# Editing a minibinder against a PadR family transcriptional regulator

The target is a PadR family transcriptional regulator from Bacillota.

Target sequence: MDGQMKKGVLELCILHEVAKKETYGYEILNTIGGVFPGMDRSTVYGVLRRLNADGSTEARMGSGESGGPQRRYYRITESGRAALRELTAEWNAILGAVRKLGIER

Starting binder sequence: SLSASDRRLLDRVDERFERLMNRFVERVRSSGASDAEAYLDEKGEELVNRFFEADDRVVKLLREGRREEALRELERFFDRMDELVERARRSR

The two are predicted to dock like this:
């Protein structure tokens, strides 16, 4: 899977995870690494940064005041939710097209 | 939003941090230490947090048109990161 394809899939996956709950960067890296064990962590860094820079996510420092270390937490923004909907629709269209061509899921 | 030139700069920053992290991981794993994975988890999280903090500052500067300040921030960040990776466990 080429680098551009990986980045598009990562955008979908990361936005999906952040939309479920506020989460921190290292947790995202671990989750993505579990799903894509061959993925370079630095590729995930780049996608996270671009999503934040584009306003799809926002970050804040927090500790979970039950005594945990300070972490950078990400939450999805309104424009991030719109992007997630678009990416999800595009992904479903790809799956539909692949199915019509007879390629097995 | 960021210009195409700013996005290309940030792509190069990603590539540079990627190489730095790969060096860090390789050094720690090649050390033969039985606690290598635990050390990678702790120190790796620290380095990643520092990168995200620096990246946030850099993106803010770029959005404000303060590209020279963004470049100086990046230079200071990578100088510091290179020092931290130098102190990581080394392959023998």
């Amino acid at each position: 899977m080429d680098g551009q394809m990986k980045k598009g899939v990562l955008e979908l996956c990361i936005l999906h995870e952040v939309a479920k709950k506020e989460t921190y960067g290292y947790e995202i890296l671990n989750t993505i690494g579990g799903v894509f064990p061959g993925m370079d962590r630095s590729t995930v860094y780049g996608v996270l940064r671009r999503l934040n820079a584009d306003g799809s996510t926002e970050a804040r420092m927090g500790s979970g005041e039950s005594g945990g270390p300070q972490r950078r937490y990400y939450r999805i923004t309104e424009s991030g939710r719109a992007a997630l909907r678009e990416l999800t629709a595009e992904w479903n269209a790809i799956l539909g097209a692949v199915r019509k061509l007879g390629i097995e899921r | 939003s960021l210009s195409a030139s700013d996005r290309r700069l940030l792509d190069r920053v990603d590539e540079r941090f990627e190489r730095l992290m790969n060096r860090f991981v390789e050094r720690v794993r090649s050390s033969g230490a039985s606690d290598a994975e635990a050390y990678l988890d702790e120190k790796g999280e620290e380095l990643v947090n520092r990168f995200f903090e620096a990246d946030d500052r850099v993106v803010k500067l770029l959005r404000e048109g303060r590209r020279e300040e963004a470049l100086r921030e990046l230079e200071r960040f990578f100088d510091r990161m290179d020092e931290l990776v130098e102190r990581a466990r080394r392959s023998r």

Every structure and every verdict on binding below comes from computation, with no measurement behind it.

## Round 1: Asp14Glu and Glu18Tyr

With the starting binder as the reference, the design to beat, what do Asp14Glu and Glu18Tyr do in its first helix?

Result: The pair ranks worse and is dropped. Binder Asp14 forms salt bridges with target Arg49 and Arg50, while binder Glu18 rests against target Ser42. The variant cannot be placed reliably on the target, so its contacts offer no explanation.

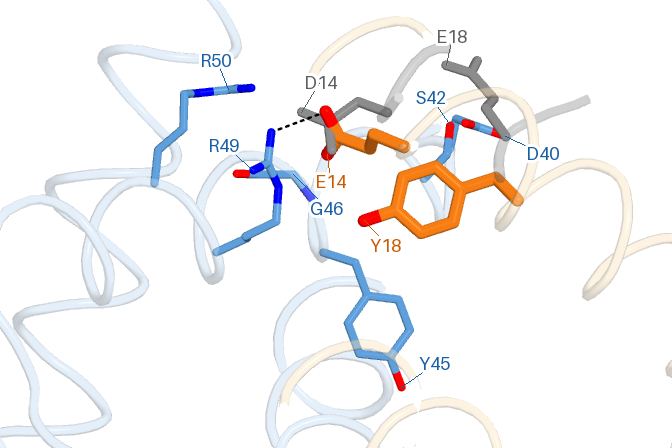
Asp14Glu and Glu18Tyr, with old side chains in gray, new ones in orange, and target residues including Ser42, Arg49 and Arg50 in blue. Throughout, dashed lines are the polar contacts of just the one model drawn; only those that persist from model to model count as bonds in the text.

## Round 2: Phe52Leu

How does Phe52Leu, in the binder's second helix, compare with the reference?

Result: Predicted binding is weaker, so Phe52 stays. Its ring lies against target Leu48 and Arg72, whereas the variant has no dependable bound model. Leucine is also hydrophobic, but may be too small to cover that surface.

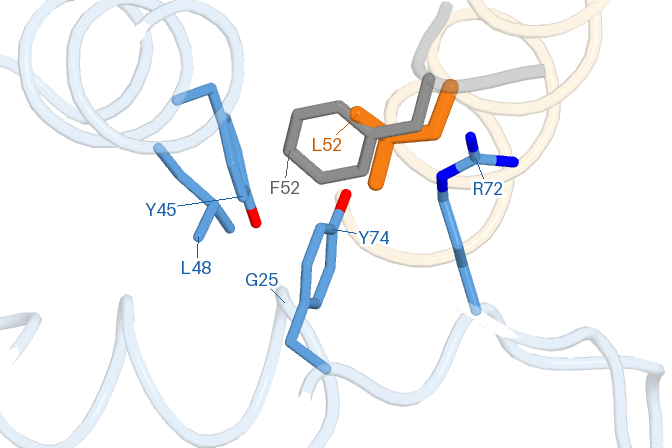
Phe52Leu beside target Tyr45, Leu48 and Arg72.

## Round 3: Phe51Arg

What happens when Phe51Arg puts a positive charge in the second helix?

Result: This is a predicted loss. Binder Phe51, which is kept, leans on target Tyr45. The variant's placement is uncertain, but arginine plausibly sacrifices aromatic packing and brings a like charge near target Arg49.

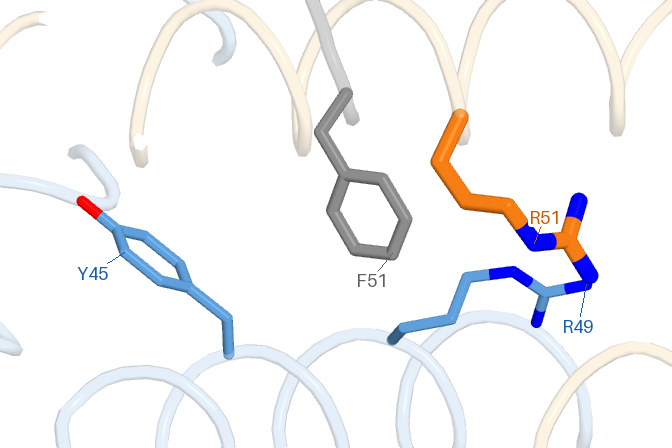
Phe51Arg with target Tyr45 and Arg49.

## Round 4: Leu10Met and Glu18Asp

Do the conservative first-helix edits Leu10Met and Glu18Asp change the ranking?

Result: They rank better and become part of the reference. Binder Met10 still touches target Arg49, without the backbone hydrogen bond that Leu10 makes. Binder Asp18 remains near the like charge of target Asp40, but trades contact with target Ser42 for packing, a salt bridge and a backbone hydrogen bond with target Arg41.

Binder Asn22 also gains a hydrogen bond to that arginine, while binder Asp55 loses its packing against target Arg49. Engaging Arg41 is a plausible source of the gain, though neither edit is tested alone.

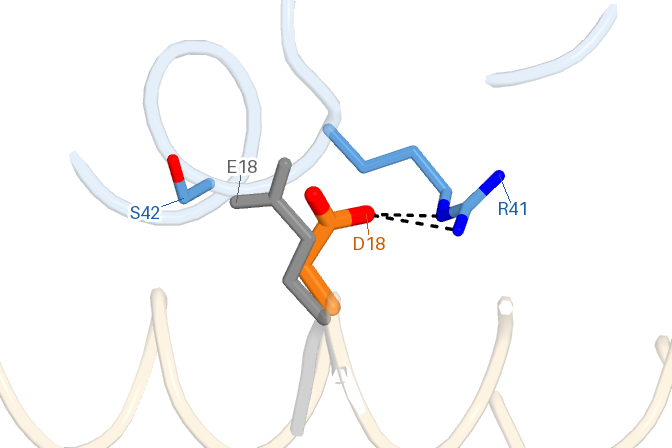
Glu18Asp near target Arg41 and Ser42, with the old binder laid onto the new pose.

## Round 5: Asn49Gln

What comes of lengthening a second-helix amide with Asn49Gln?

Result: The predicted effect is negative, and the reference stands. The side chain moves from target Arg71 to target Met61 and Arg72. Among other shifts, the salt bridge to Arg71 passes from binder Glu45 to binder Asp41. The new contacts apparently do not make up for the displaced ones.

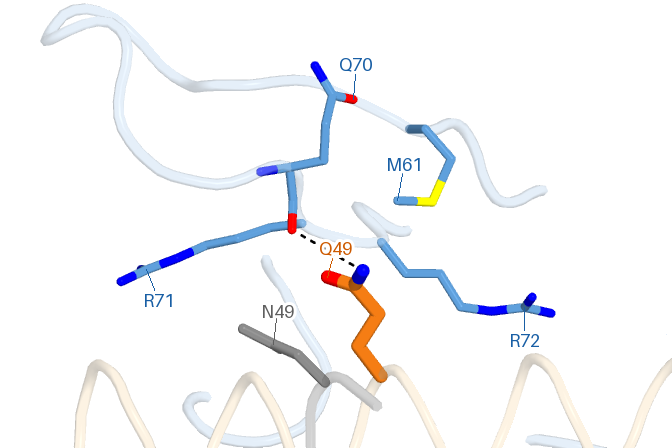
Asn49Gln among target Met61, Gln70, Arg71 and Arg72.

## Round 6: Glu53Phe

How does the binder fare when Glu53Phe swaps a second-helix acid for an aromatic ring?

Result: The edit is predicted to strengthen binding and is carried forward. Binder Glu53 only grazes target Met61, whereas Phe53 settles against target Met61, Gln70, Arg71 and Arg72. Binder Asp55 also gains a salt bridge to target Arg72. The ring probably suits this patch because arginine and glutamine, like methionine, offer hydrocarbon stretches to lie against.

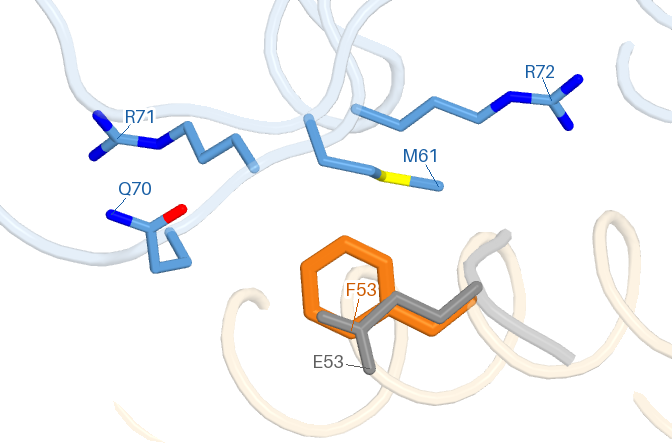
Glu53Phe with target Met61, Gln70, Arg71 and Arg72.

## Round 7: Glu15Leu and Glu45Pro

What follows from Glu15Leu in the first helix together with Glu45Pro in the second?

Result: A large predicted loss follows, and neither is kept. Binder position 15 merely brushes target Ser42 either way. Binder Pro45 still meets target Tyr26 but cannot make glutamate's salt bridge to target Arg71, and binder Asp41 loses its hydrogen bonds to that tyrosine. Proline, which can also distort a helix, is the likelier cause.

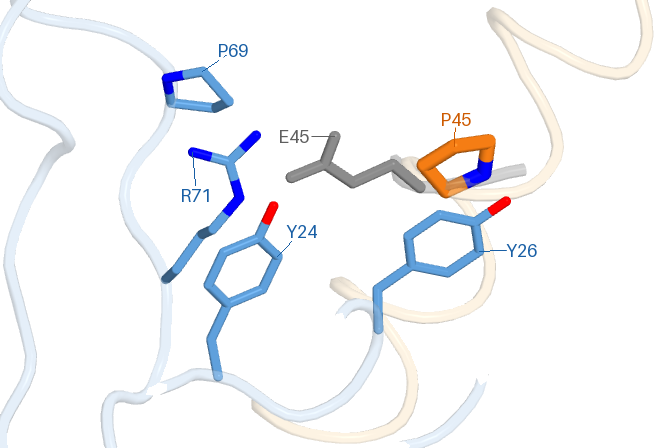
Glu45Pro near target Tyr24, Tyr26 and Arg71.

## Round 8: Asn49Gln and Val59Thr

How does Asn49Gln do when paired with Val59Thr, farther along the second helix?

Result: The pair ranks worse and is set aside. With Gln49, target Arg71 again switches from binder Glu45 to binder Asp41, which here also loses its hydrogen bonds to target Tyr26. Binder Val59 rests on target Arg49, but the more polar threonine hardly reaches it. Either edit could contribute.

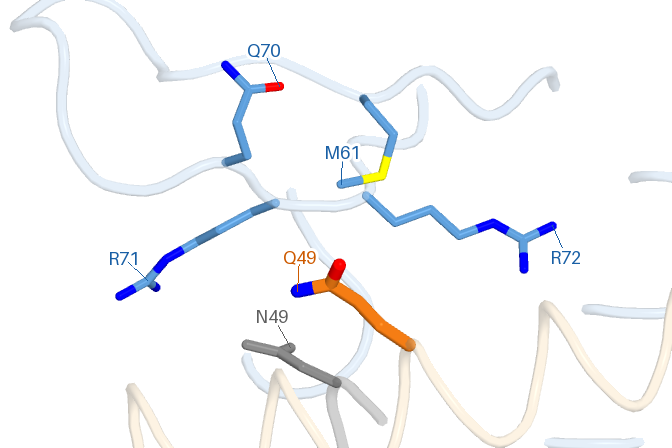
Asn49Gln beside target Met61, Arg71 and Arg72.

## Round 9: Asp14Glu

What does Asp14Glu do by itself in the first helix?

Result: Predicted binding is much weaker, so Asp14 remains. In the reference it nestles against target Ser42 and Tyr45, hydrogen-bonds to the backbone of target Gly46 and pairs with target Arg49. The variant yields no trustworthy pose. Since the charge is unchanged, the extra length probably fits poorly.

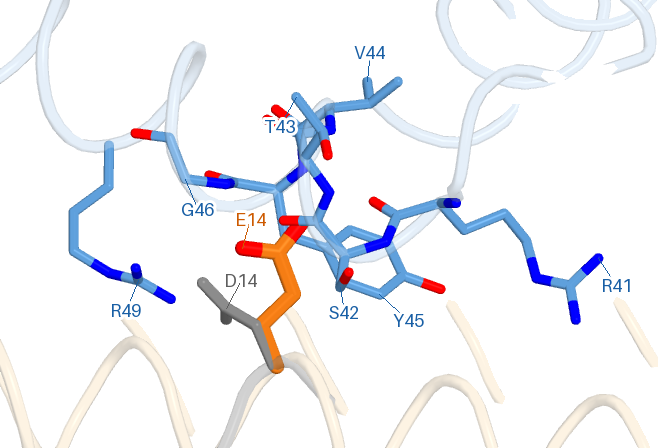
Asp14Glu laid onto the earlier design's pose, near target Ser42, Tyr45, Gly46 and Arg49.

## Round 10: Phe51Tyr and Asp55Ser

What is the effect of bringing hydroxyl groups into the second helix with Phe51Tyr and Asp55Ser?

Result: The predicted effect is strongly negative, and both are dropped. Binder Tyr51 preserves the contact with target Tyr45, but Ser55 gives up aspartate's salt bridges to target Arg49 and Arg72. Binder Val59 also loses its hold on Arg49. The missing charge is a likely cause, although the tyrosine may contribute.

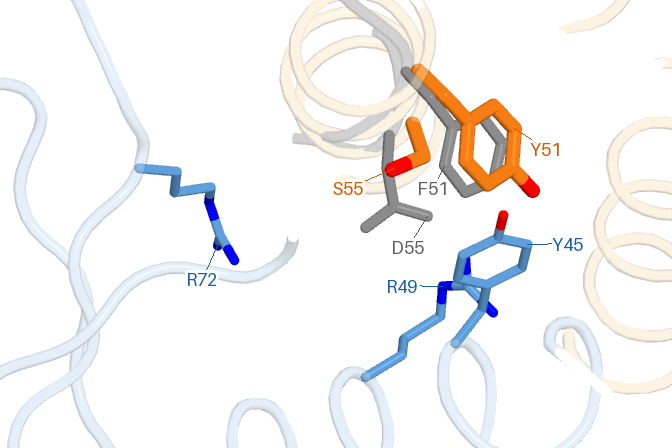
Phe51Tyr and Asp55Ser with target Tyr45, Arg49 and Arg72.

## Round 11: Glu45Leu

Where does Glu45Leu rank, with its hydrophobic, helix-forming side chain?

Result: It ranks far worse and is discarded. Binder Glu45 lies along target Tyr26 and pairs with target Arg71, while the variant finds no convincing placement. Leucine and proline both lack the negative charge, which suggests that the salt bridge matters.

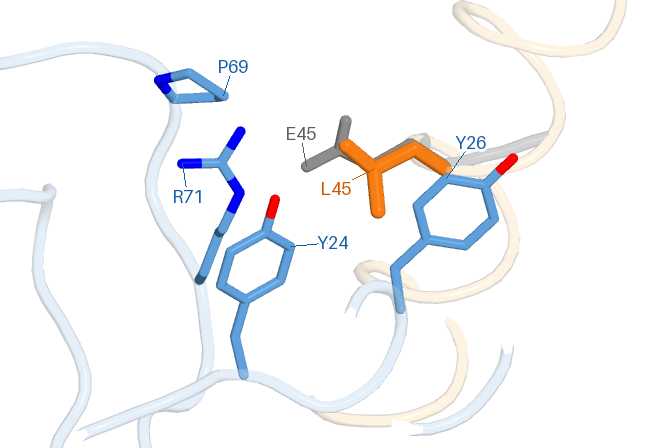
Glu45Leu laid onto the earlier design's pose, near target Tyr26 and Arg71.

## Round 12: Phe52Leu and Phe53Glu

What happens when Phe52Leu and Phe53Glu change neighboring residues of the second helix?

Result: They are predicted to weaken binding greatly, so both rings stay. Binder Phe52 covers target Gly25, Tyr45, Leu48 and Arg72, and binder Phe53 covers the patch around target Met61. The variant's pose is unreliable, but the outcome agrees with rounds 2 and 6, which favor phenylalanine at each position separately.

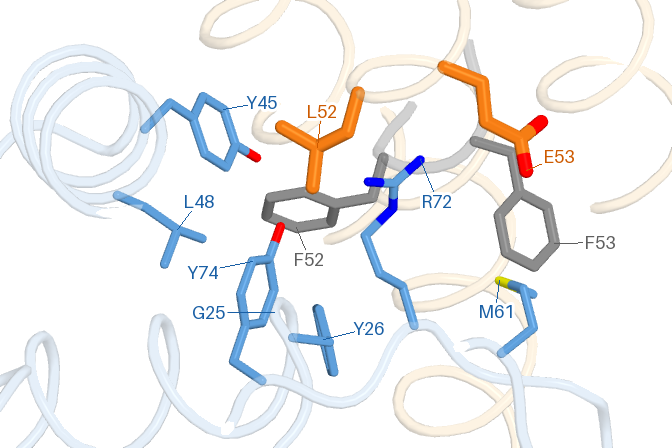
Phe52Leu and Phe53Glu among target Tyr45, Leu48, Met61 and Arg72.

## Round 13: Glu15Leu and Phe17Met

How do Glu15Leu and Phe17Met fare together in the first helix?

Result: They bring a predicted gain and join the reference. Binder Leu15 skims target Ser42 as glutamate does, and binder Met17 takes over the ring's contact with target Tyr45. Binder Met21 newly touches target Arg41. Flexible methionine may let the helix settle differently, but these contacts do not show which edit helps.

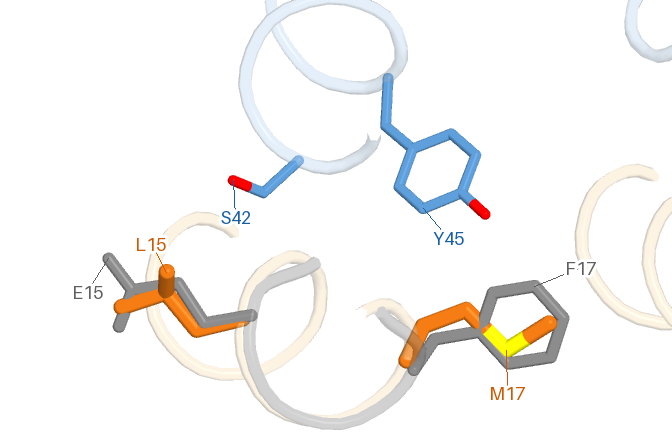
Phe17Met and Glu15Leu beside target Ser42 and Tyr45.

## Round 14: Val59Trp

What does a larger side chain do late in the second helix, as in Val59Trp?

Result: It ranks far worse, and valine is retained. Tryptophan keeps valine's contact with target Arg49 and adds one with target Ala53, so the contacts do not explain the loss. Crowding by the bulky ring is one possibility.

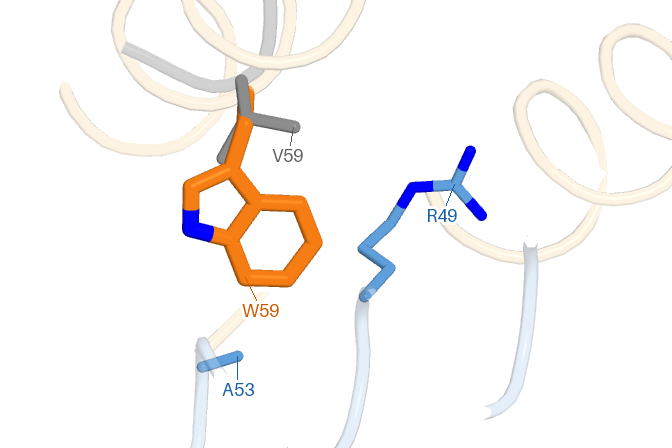
Val59Trp with target Arg49 and Ala53.

## Round 15: Phe51Glu and Phe53Glu

How does the prediction respond when Phe51Glu and Phe53Glu add negative charge to the second helix?

Result: The predicted loss is large, leaving the reference unchanged. The edits remove the rings that meet target Tyr45 and the target's Met61 patch, and no reliable complex emerges. Even with target arginines nearby, acids seem unable to substitute for that packing.

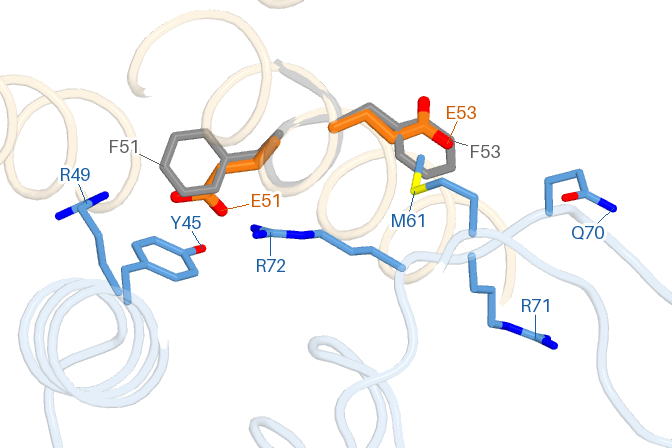
Phe51Glu and Phe53Glu laid onto the earlier design's pose, near target Tyr45, Arg49, Met61 and Arg72.

## Round 16: Asp55Asn

Does Asp55Asn, which turns a second-helix acid into its amide, make a difference?

Result: It is predicted to weaken binding and is not kept. Salt bridges to target Arg49 and Arg72 give way to a hydrogen bond with Arg49. Packing is also lost between binder Phe53 and target Arg72, and between binder Val59 and target Arg49. Asparagine has nearly the shape of aspartate, so charge is probably what counts.

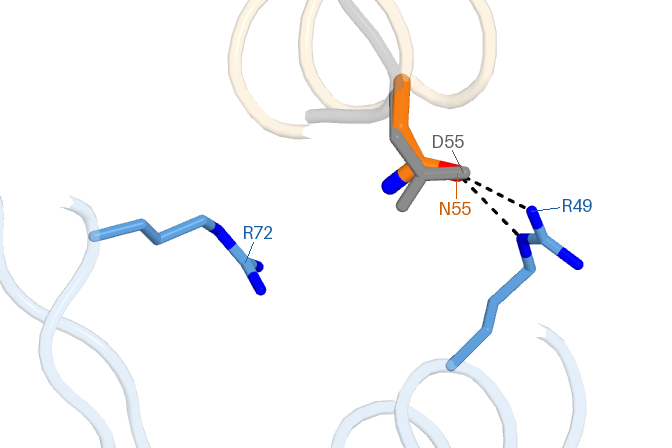
Asp55Asn near target Arg49 and Arg72.

## Round 17: Asp18Gln and Asn22Glu

What if Asp18Gln and Asn22Glu move a negative charge one turn along the first helix?

Result: Predicted binding is far weaker, and both edits are dropped. In the reference, target Arg41 takes a salt bridge from binder Asp18 and a hydrogen bond from binder Asn22. The variant cannot be positioned with confidence, but its longer side chains may fail to recreate that arrangement.

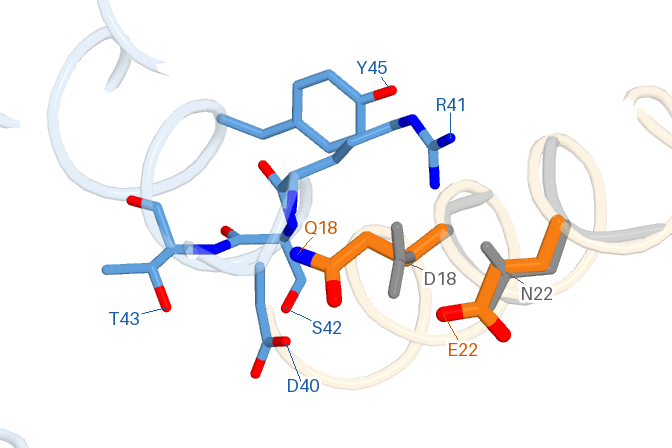
Asp18Gln and Asn22Glu laid onto the earlier design's pose, near target Asp40, Arg41 and Ser42.

## Round 18: Met10Leu and Asp14Ala

How does the reversion Met10Leu do alongside Asp14Ala in the first helix?

Result: The pair ranks far worse and is not adopted. Binder Leu10 still touches target Arg49, and binder Ala14 still meets target Ser42 and Tyr45. However, the salt bridge from position 14 to Arg49 disappears, as does the one from binder Asp55 to target Arg72. New contacts with target Tyr24 and Gln70 apparently do not compensate. The lost charge probably matters, though the reversion may share responsibility.

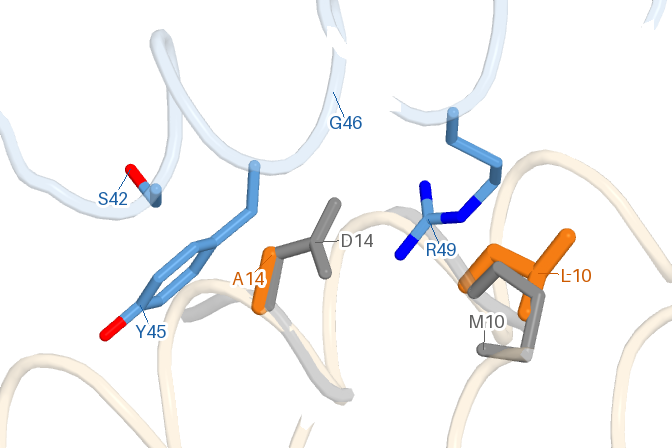
Asp14Ala and Met10Leu with target Ser42, Tyr45 and Arg49.

## The design with Leu10Met, Glu15Leu, Phe17Met, Glu18Asp and Glu53Phe

The best design overall is the reference from round 13. It ranks far better than the starting binder, and its interface is predicted with confidence.

Final binder sequence: SLSASDRRLMDRVDLRMDRLMNRFVERVRSSGASDAEAYLDEKGEELVNRFFFADDRVVKLLREGRREEALRELERFFDRMDELVERARRSR

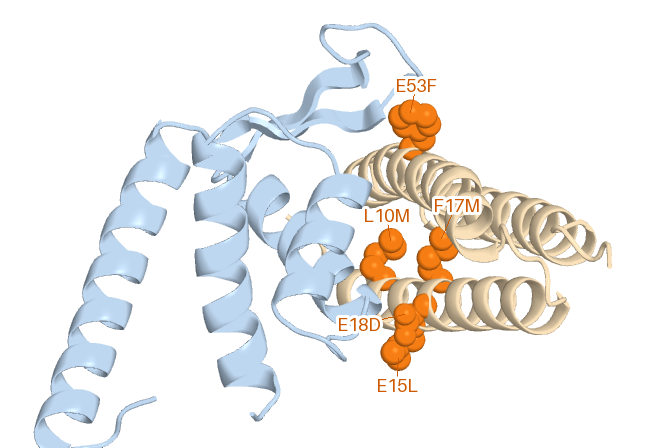
The whole final complex, with the target in pale blue, the binder in pale orange and side chains that differ from the start as orange spheres.

## What this target wants from a binder

The predictions favor acids placed precisely against the target's arginines. Binder Asp14 pairs with target Arg49, binder Asp18 with target Arg41, binder Glu45 with target Arg71, and binder Asp55 with target Arg49 and Arg72. In support, binder Asn22 hydrogen-bonds to target Arg41, binder Asp41 does so to target Tyr26, and binder Asp56 pairs with target Arg72.

They also favor a run of aromatic rings on the binder's second helix: Phe51 against target Tyr45, Phe52 against target Gly25, Tyr45 and Leu48, and Phe53 across target Met61 and Gln70 to Arg72. Compact binder Val59 suits the surface of target Arg49. Binder Met10, Leu15, Met17 and Asp18 belong to the best design, but each arrives in a pair, so its separate worth is unknown.

The predictions argue against neutralizing binder positions 45 or 55, lengthening Asp14 or Asn49, enlarging Val59 to tryptophan, or trading the second-helix rings for smaller or charged side chains. Paired edits that remove the acid at binder position 14 or 18 also rank far worse. Touching more of the target does not by itself improve predicted binding.